# Designing a minibinder against an actinomycete zinc-binding dehydrogenase: a residue-by-residue walkthrough

The target is a zinc-binding dehydrogenase from Actinomycetes, and the sequence below may be only one domain of it. The site poses a mixed chemical problem. Much of it is greasy: Met1, Val3, Leu8, Pro10, Pro24, Val28, Leu213 and the aromatic faces of Trp157 and Trp192. Scattered among these are charged and polar groups such as Asp13, Asp17, Thr25 and Lys210. There are also strands whose backbones can pair with a strand of the binder. A 64-residue minibinder has to bury the greasy parts without leaving the polar ones unsatisfied.

Everything here, structures and outcomes alike, is computed; no assay has tested any of it.

Target sequence: MSVPTTMLSPVPDNVADVQAATLPTAGVTALRSLELGGLVLAKRVLISGATGGVGRIAVQLARAAGAHVTALVRNATVSAPLLHELGAREVIERLEGDFDLVIDCVGGAVFGQAAEHLAQRGILVNIATQSPDQTVSFRAGRFDRSPGAKIYTLNQWDESAAQGGAANDLARLCALVADGRLDGKAEYEGSWREPEIAVEALLKRTIGGKAVLHVG

Starting binder sequence: MIEELKDLLSSASYFEIDTDDKTEIVVGFNNSDDEVLADLVIIYRSKRIVVDGSITVDDFFEAI

Predicted complex (target, then binder):
């Protein structure tokens, strides 16, 4: 098997394999999305789908960058303990207020609502689409009230290619885990002998993060 | 050892891995748009690497 060196990072000795396994795709997506907001120190950052694989990493990265983090979830009573631990200042079920950066991990109606809640020169980073045929609507006058606001469609593979690969992002994420500033929060760890349990749970969305399996 | 691995990776365009019984793999599964993708941590001859390059579960099983 041949792997491009631009798409890999060494794993530090003090980073567990389970933690490292949570960082590809979801972690790189979170990091690229956060950087599109520029300097977020003391700014308002909204993360939708905050209990998902991307969202739980994005909350921690935004907190580490000094943002005021609001997490948008389906059930705040269930999700708030985890999200406050990860660094969310607020956990909400209904979108309110205005934001300098939105990382939208849900799409659909949440995408449309987020477009109406951007601060001036704010950016909505769209990561997820619920269906390729779904229409998203928002009131143009609500978006227009925020001069210089942007909507950015993020494809993690395209972003990594444009910056010469993901190696540096993986190294930065590993360093944050090594320093105790990032926890991938794997929700399932098991064996290759029973892979169907993890795959089925992810497809049915009965677990919110990543499942990690050991092949040996 | 991590510095030796960094030096090796900086001088090469590809990292070659034999998927034999001496290779240990930890797989993170990720749900993306109704697909499950495999993200790899590979332990090859005491070298531990994490790879950003998700493959389908089926393609991963065919590779090992």
């Amino acid at each position: 098997m041949s792997v491009p060196t631009t798409m890999l990072s060494p794993v530090p000795d003090n980073v567990a394999d389970v933690q490292a396994a949570t960082l590809p795709t979801a972690g790189v997506t979170a990091l690229r999305s956060l950087e599109l907001g520029g300097l977020v120190l003391a700014k308002r950052v909204l993360i939708s789908g905050a209990t998902g694989g991307v969202g739980r990493i994005a909350v921690q990265l935004a907190r580490a960058a000094g943002a005021h983090v609001t997490a948008l979830v389906r059930n705040a009573t269930v999700s708030a303990p985890l999200l406050h631990e990860l660094g969310a200042r607020e956990v909400i079920e209904r979108l309110e207020g205005d934001f300098d950066l939105v990382i939208d991990c849900v799409g659909g109606a949440v995408f449309g609502q987020a477009a109406e809640h951007l601060a001036q020169r704010g950016i909505l980073v769209n990561i997820a689409t619920q269906s390729p045929d779904q229409t998203v609507s928002f009131r143009a006058g609500r978006f227009d009230r925020s001069p210089g606001a942007k909507i950015y469609t993020l494809n993690q593979w395209d972003e990594s290619a444009a910056q010469g690969g993901a190696a540096n992002d993986l190294a930065r994420l590993c360093a944050l885990v090594a320093d105790g500033r990032l926890d991938g929060k794997a929700e399932y760890e098991g064996s290759w002998r029973e892979p169907e349990i993890a795959v089925e749970a992810l497809l049915k969305r009965t677990i919110g993060g990543k499942a990690v399996l050991h092949v040996g | 050892m991590i510095e030796e691995l960094k030096d090796l990776l900086s001088s090469a365009s590809y990292f070659e891995i034999d998927t034999d019984d001496k290779t240990e793999i930890v797989v993170g599964f990720n749900n993306s748009d109704d697909e499950v993708l495999a993200d790899l941590v590979i332990i090859y001859r005491s070298k531990r690497i994490v790879v950003d390059g998700s493959i389908t579960v089926d393609d991963f099983f065919e590779a090992i």

Each design is made from the running best and compared with it.

## 1. I64L

With I64L, the predicted affinity of the binder for the target stays where it was, and the running best is unchanged. Residue 64 is the last in the binder, in a loop. Neither version settles into a pose the model trusts, so there are no contacts to compare. Ile and Leu are similar in size and greasiness, which may be why little changes.

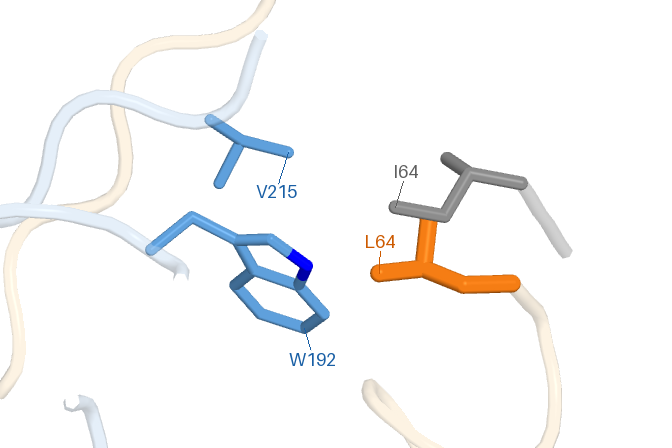
Close-up of I64L, with the old side chain in gray, the new one in orange and the target's Trp192 and Val215 in blue. Each close-up shows one of several predicted models, with close polar atoms joined by dashes; the description keeps to bonds found in a majority of the models.

## 2. D52W

The predicted effect of D52W on binding, judged against the running best, is a large improvement, and the replacement is carried forward. Position 52 is in a loop. With Asp there, the model has no reliable pose; with Trp, it has one. Trp52 packs against the target's Met7, Pro24, Val28, Gln156, Trp157, Ser160, Ala166 and Leu170, while its backbone pairs with that of Met7. A likely reason is that a large aromatic side chain suits this mostly nonpolar pocket far better than a small charged one.

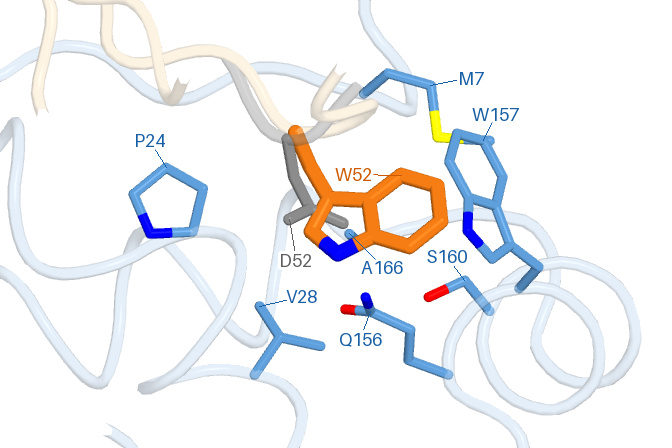
Close-up of D52W with the target's Met7, Pro24, Val28, Gln156, Trp157, Ser160 and Ala166.

## 3. E24L

With E24L, the binder is predicted to bind the target much less tightly, so Glu24 stays. This residue is in strand 2, and in the running best it makes only marginal contact with the target's Val215. The Leu24 version loses its confident pose. So slight a contact does not explain so large a loss, and the cause remains open.

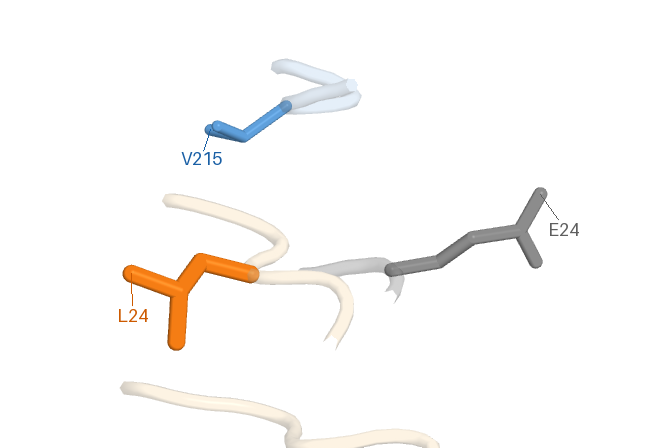
Close-up of E24L, laid onto the earlier design's pose, with the target's Val215.

## 4. V27S and D39T

With V27S and D39T together, the predicted affinity falls sharply, and neither is kept. Val27, in strand 2, pairs through its backbone with the target's Leu213. Asp39, in strand 3, packs on Pro24 and Thr25, hydrogen-bonds to both the backbone and the side chain of Thr25, and forms a salt bridge with Lys210. The new version has no dependable pose. Thr carries no charge and so cannot replace that salt bridge, which may contribute, but the pair cannot be separated here.

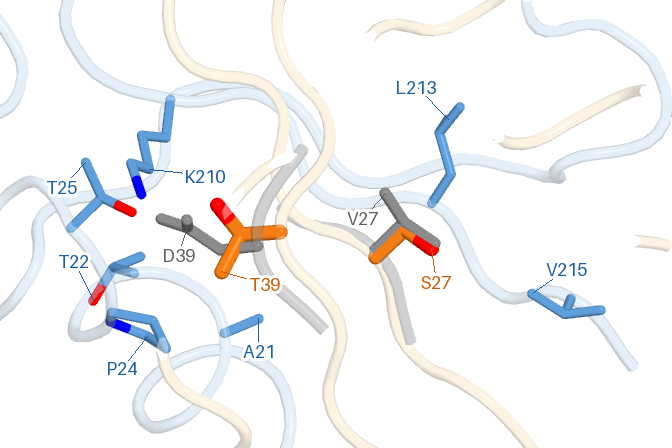
Close-up of V27S and D39T with the target's Ala21, Thr22, Pro24, Thr25, Lys210, Leu213 and Val215.

## 5. E16D and D39Y

The predicted effect of E16D and D39Y on binding is a large reduction against the running best, which stands. Glu16, in strand 1, hydrogen-bonds to the target's Ser2; Asp keeps the charge on a shorter side chain. At position 39, Tyr brings bulk but no negative charge for Lys210. Confidence in the pose is lost again. The missing charge is a plausible factor, though the two replacements share the result.

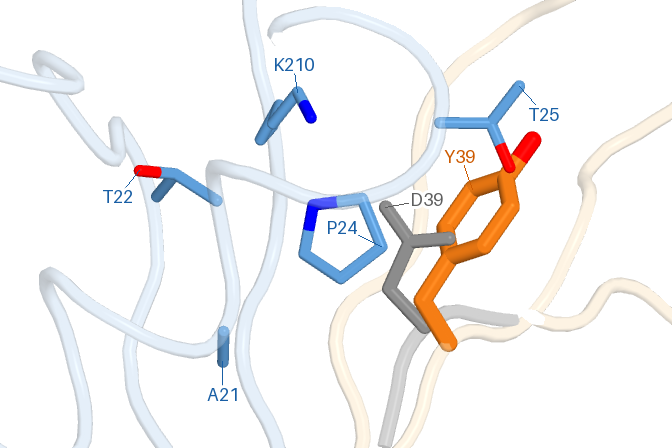
Close-up of D39Y with the target's Ala21, Thr22, Pro24, Thr25 and Lys210.

## 6. L9V, I25V and D39A

With L9V, I25V and D39A, the binder is predicted to bind the target far less tightly, and all three are dropped. Leu9, in helix 1, packs on the target's Leu8 and Pro10. Ile25, in strand 2, pairs through its backbone with Val215. Asp39 has the Thr25 and Lys210 contacts already described. No trustworthy pose survives. Ala can neither hydrogen-bond through its side chain nor carry charge, which may matter, but three changes came at once.

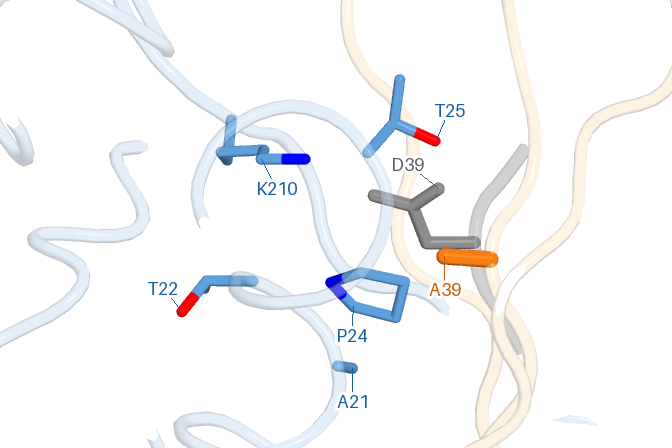
Close-up of D39A with the target's Ala21, Thr22, Pro24, Thr25 and Lys210.

## 7. S13V, Y14S and N30E

With S13V, Y14S and N30E, the predicted affinity drops a long way, and the running best stays. Ser13, in a loop, uses its backbone to hydrogen-bond with the target's Thr5. Tyr14, in strand 1, packs on Ser2 and Pro4, and Asn30, in strand 2, packs on Thr25 and Lys210. The new version has no reliable pose. Ser is much smaller than Tyr, so lost packing at position 14 is one possible cause; the design does not isolate it.

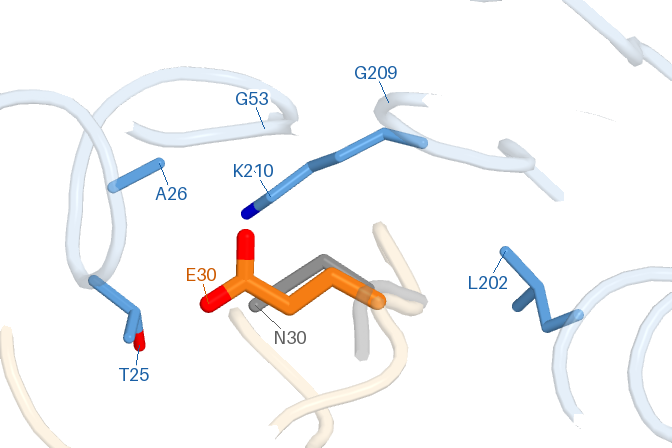
Close-up of N30E with the target's Thr25, Ala26, Gly53, Leu202, Gly209 and Lys210.

## 8. D39F

The predicted effect of D39F on binding is a large reduction, and Asp39 is retained. This time the replacement stands alone, so the loss belongs to position 39. Phe could offer greasy surface to Pro24, but it cannot form the hydrogen bonds to Thr25 or the salt bridge with Lys210. The confident pose disappears, which suggests that this spot needs a polar, negatively charged group.

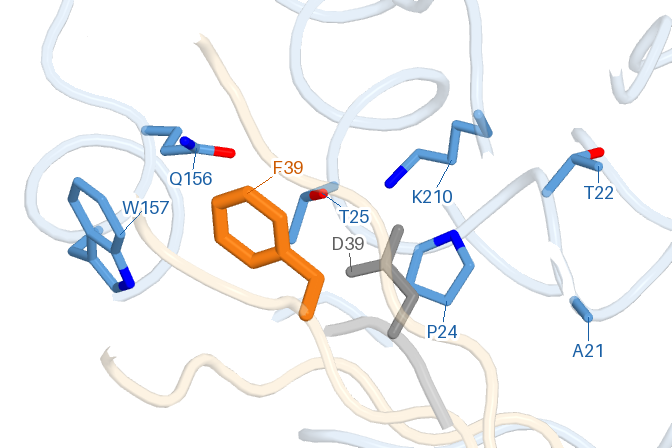
Close-up of D39F with the target's Ala21, Thr22, Pro24, Thr25, Gln156, Trp157 and Lys210.

## 9. F15Y, F29N and L37V

With F15Y, F29N and L37V, the binder is expected to bind the target much less tightly, and none is kept. Phe15, in strand 1, packs on the target's Leu8 and pairs with the backbone of Val3. Phe29, in strand 2, packs on Leu202 and Leu213 and pairs with the backbone of Ala211. Leu37, in strand 3, only grazes Thr25. The pose is no longer dependable. Asn is smaller and more polar than Phe, a poor match for two leucines, but the blame is shared.

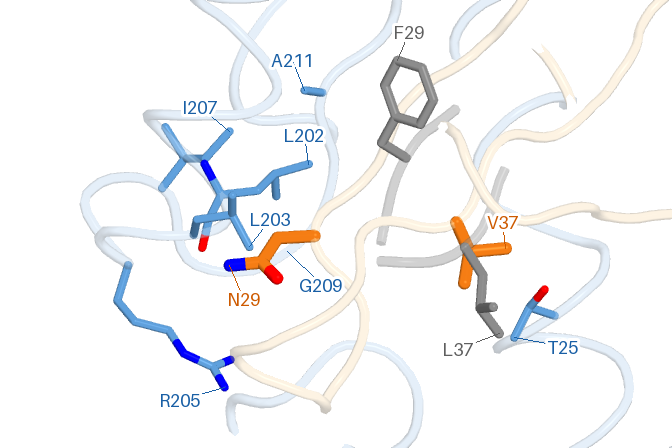
Close-up of F29N and L37V, laid onto the earlier design's pose, with the target's Thr25, Leu202, Leu203, Arg205, Ile207, Gly209 and Ala211.

## 10. N30E, S32F and W52F

With N30E, S32F and W52F, the predicted affinity rises, and all three are carried forward. Glu30 still packs on the target's Thr25 and Lys210. Ser32, in strand 2, had no steady contact; Phe32 packs on Thr25, Thr29, Val54 and Gln156. Phe52 keeps the backbone pairing with Met7 and most of the pocket, but no longer packs on Met7 or Leu170. Elsewhere, Asn31 now reaches Leu202, Val36 reaches Val199 and Phe60 reaches Val215. The new aromatic surface at position 32 is a plausible source of the gain, though no single replacement can claim it.

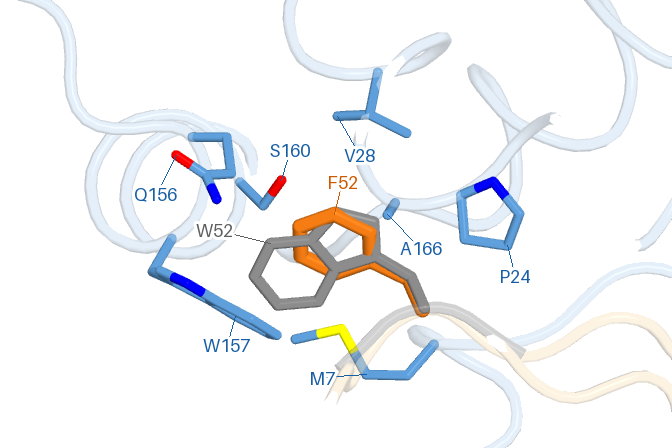
Close-up of W52F with the target's Met7, Pro24, Val28, Gln156, Trp157, Ser160 and Ala166.

## 11. I2F, E16F and I17L

The predicted effect of I2F, E16F and I17L on binding is a reduction, so the running best stands. Phe2, in helix 1, packs on the target's Pro10 and Pro12, as Ile2 did, and adds Val11. Phe16 packs on Ser2 but gives up Glu16's hydrogen bond to it. Leu17 keeps both the packing and the backbone pairing with Met1. Elsewhere, Lys6 and Asp33 gain contacts while Val36 loses Val199. The lost hydrogen bond may count against the set, but the contacts do not settle it.

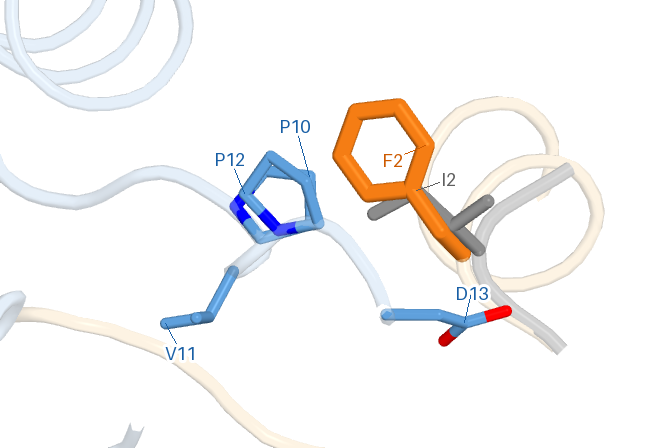
Close-up of I2F with the target's Pro10, Val11, Pro12 and Asp13.

## 12. F15Y and I25M

With F15Y and I25M, the binder is predicted to bind the target just as tightly, and the running best is left as it was. Tyr15 still packs on the target's Leu8 and pairs with Val3; Met25 still pairs with the backbone of Val215. Tyr is an aromatic close to Phe in size, which may be why it fits. F15Y therefore looks an unlikely main cause of the loss in design 9.

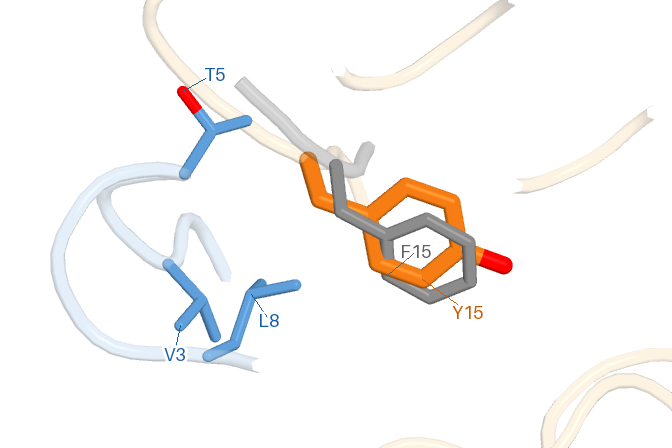
Close-up of F15Y with the target's Val3, Thr5 and Leu8.

## 13. I2E

With I2E, the predicted affinity rises, and Glu2 is carried forward. Ile2 packed on the target's Pro10 and Pro12. Glu2 keeps Pro12, and its side chain hydrogen-bonds to the backbone of Asp13, while its own backbone also hydrogen-bonds to Asp13. The negative charges of Glu2 and Asp13 lie close together, which should cost something. The new hydrogen bonding probably outweighs that.

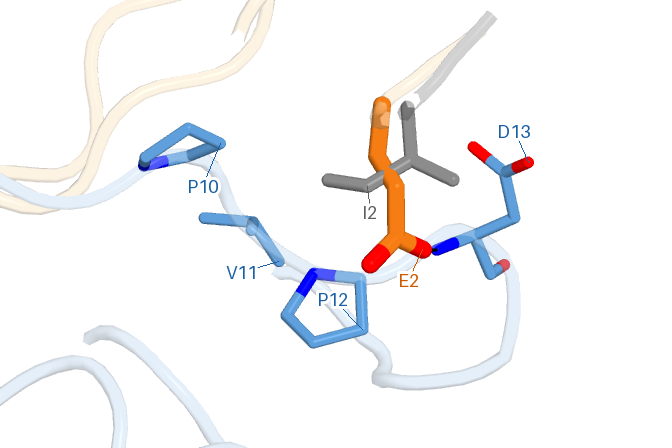
Close-up of I2E with the target's Pro10, Val11, Pro12 and Asp13.

## 14. S54N and V57Y

The predicted effect of S54N and V57Y on binding is an improvement, and both are carried forward. Ser54, in a loop, hydrogen-bonded to the target's Thr25; Asn54 packs on Trp157 instead. Tyr57, in helix 2, packs on Val199 just as Val57 did. Nearby, Val27 gains Trp192 and Ile25 gains packing on Val215, while Val36 loses Leu202 and Val50 loses Leu170. Both new side chains are larger, which may help cover the surface, but their shares are unknown.

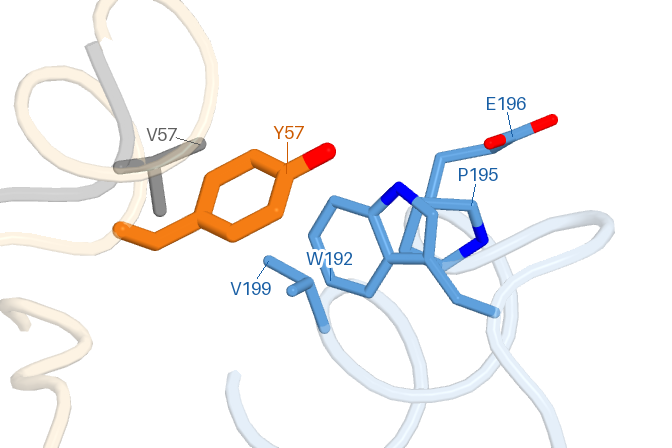
Close-up of V57Y with the target's Trp192, Pro195, Glu196 and Val199.

## 15. V26K, F29L and I49Y

With V26K, F29L and I49Y, the binder is predicted to bind the target less tightly, and the running best stays. Lys26, in strand 2, gains a salt bridge with the target's Asp17. Leu29 keeps Leu213 and the pairing with Ala211 but loses Trp192. Tyr49, in strand 4, trades Leu8 for Pro10, and Glu2 loses its contacts with Pro12 and Asp13. Swapping an aromatic for Leu beside Trp192 may hurt, but the set does not isolate it.

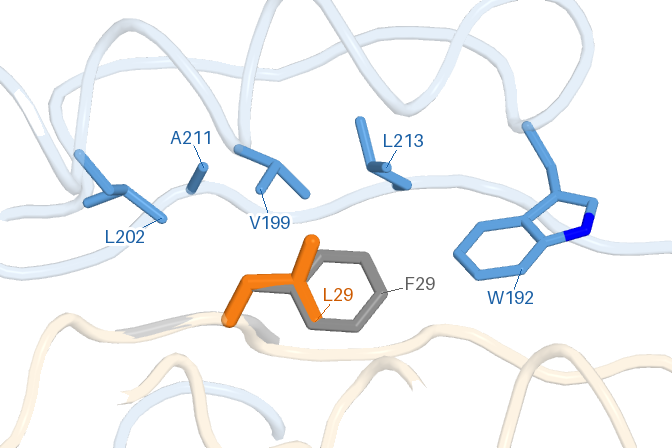
Close-up of F29L with the target's Trp192, Val199, Leu202, Ala211 and Leu213.

## 16. D39E

With D39E, the predicted affinity falls, and Asp39 stays. Glu39 has the same listed contacts as Asp39 in the running best: packing on the target's Pro24 and Thr25, and hydrogen bonds to Thr25. Elsewhere, Glu30 stops packing on Thr25. Charge is unchanged, so the extra length of Glu is the likely problem, perhaps by crowding its surroundings.

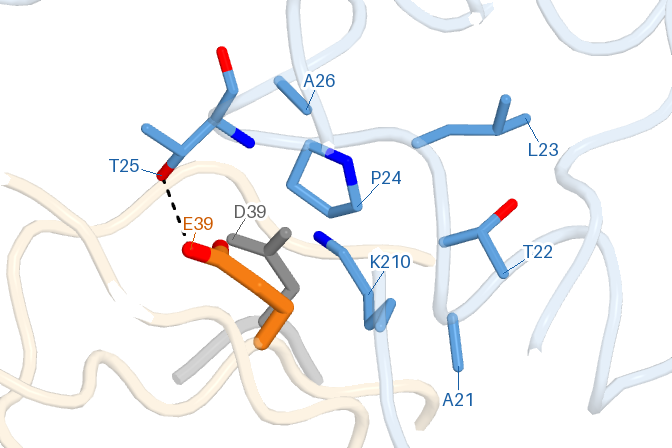
Close-up of D39E with the target's Ala21, Thr22, Leu23, Pro24, Thr25, Ala26 and Lys210.

## The best design

The overall best is design 14, which is predicted to be far better than the start. It carries I2E, N30E, S32F, D52F, S54N and V57Y.

Final binder sequence: MEEELKDLLSSASYFEIDTDDKTEIVVGFENFDDEVLADLVIIYRSKRIVVFGNITYDDFFEAI

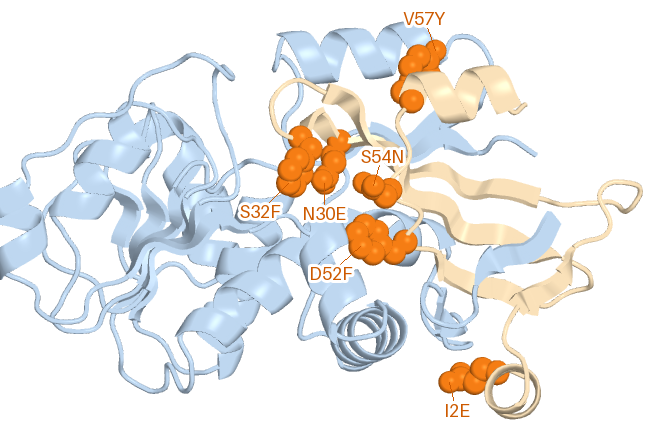
The whole final complex, with the target in pale blue, the binder in pale orange and the side chains that differ from the start as orange spheres.

## What this target wants from a binder

The predictions favor a large aromatic at position 52, facing Pro24, Val28 and Trp157. Trp gives the first confident pose, and Phe serves in the best design. Phe32 adds aromatic cover beside it, though it arrived with other replacements.

Position 39 is the strictest. Asp suits Thr25, and both Phe and the longer Glu lose when tried alone. Thr, Tyr and Ala also sit in losing sets. In the best design, Glu30 forms the salt bridge with Lys210.

Strands 1 and 2 pair with the target's backbone at Met1, Val3, Ala211, Leu213 and Val215. Along them, position 15 accepts Phe or Tyr, and Phe29 is best left aromatic, since Asn and Leu both appear in losing sets. Glu24 should also stay, for reasons the contacts do not show.

At position 2, a side chain that can hydrogen-bond near Asp13 is favored over a purely greasy one, despite the like charge.

What to avoid is charge in the pocket around position 52, and any loss of Asp39's charge or change in its length.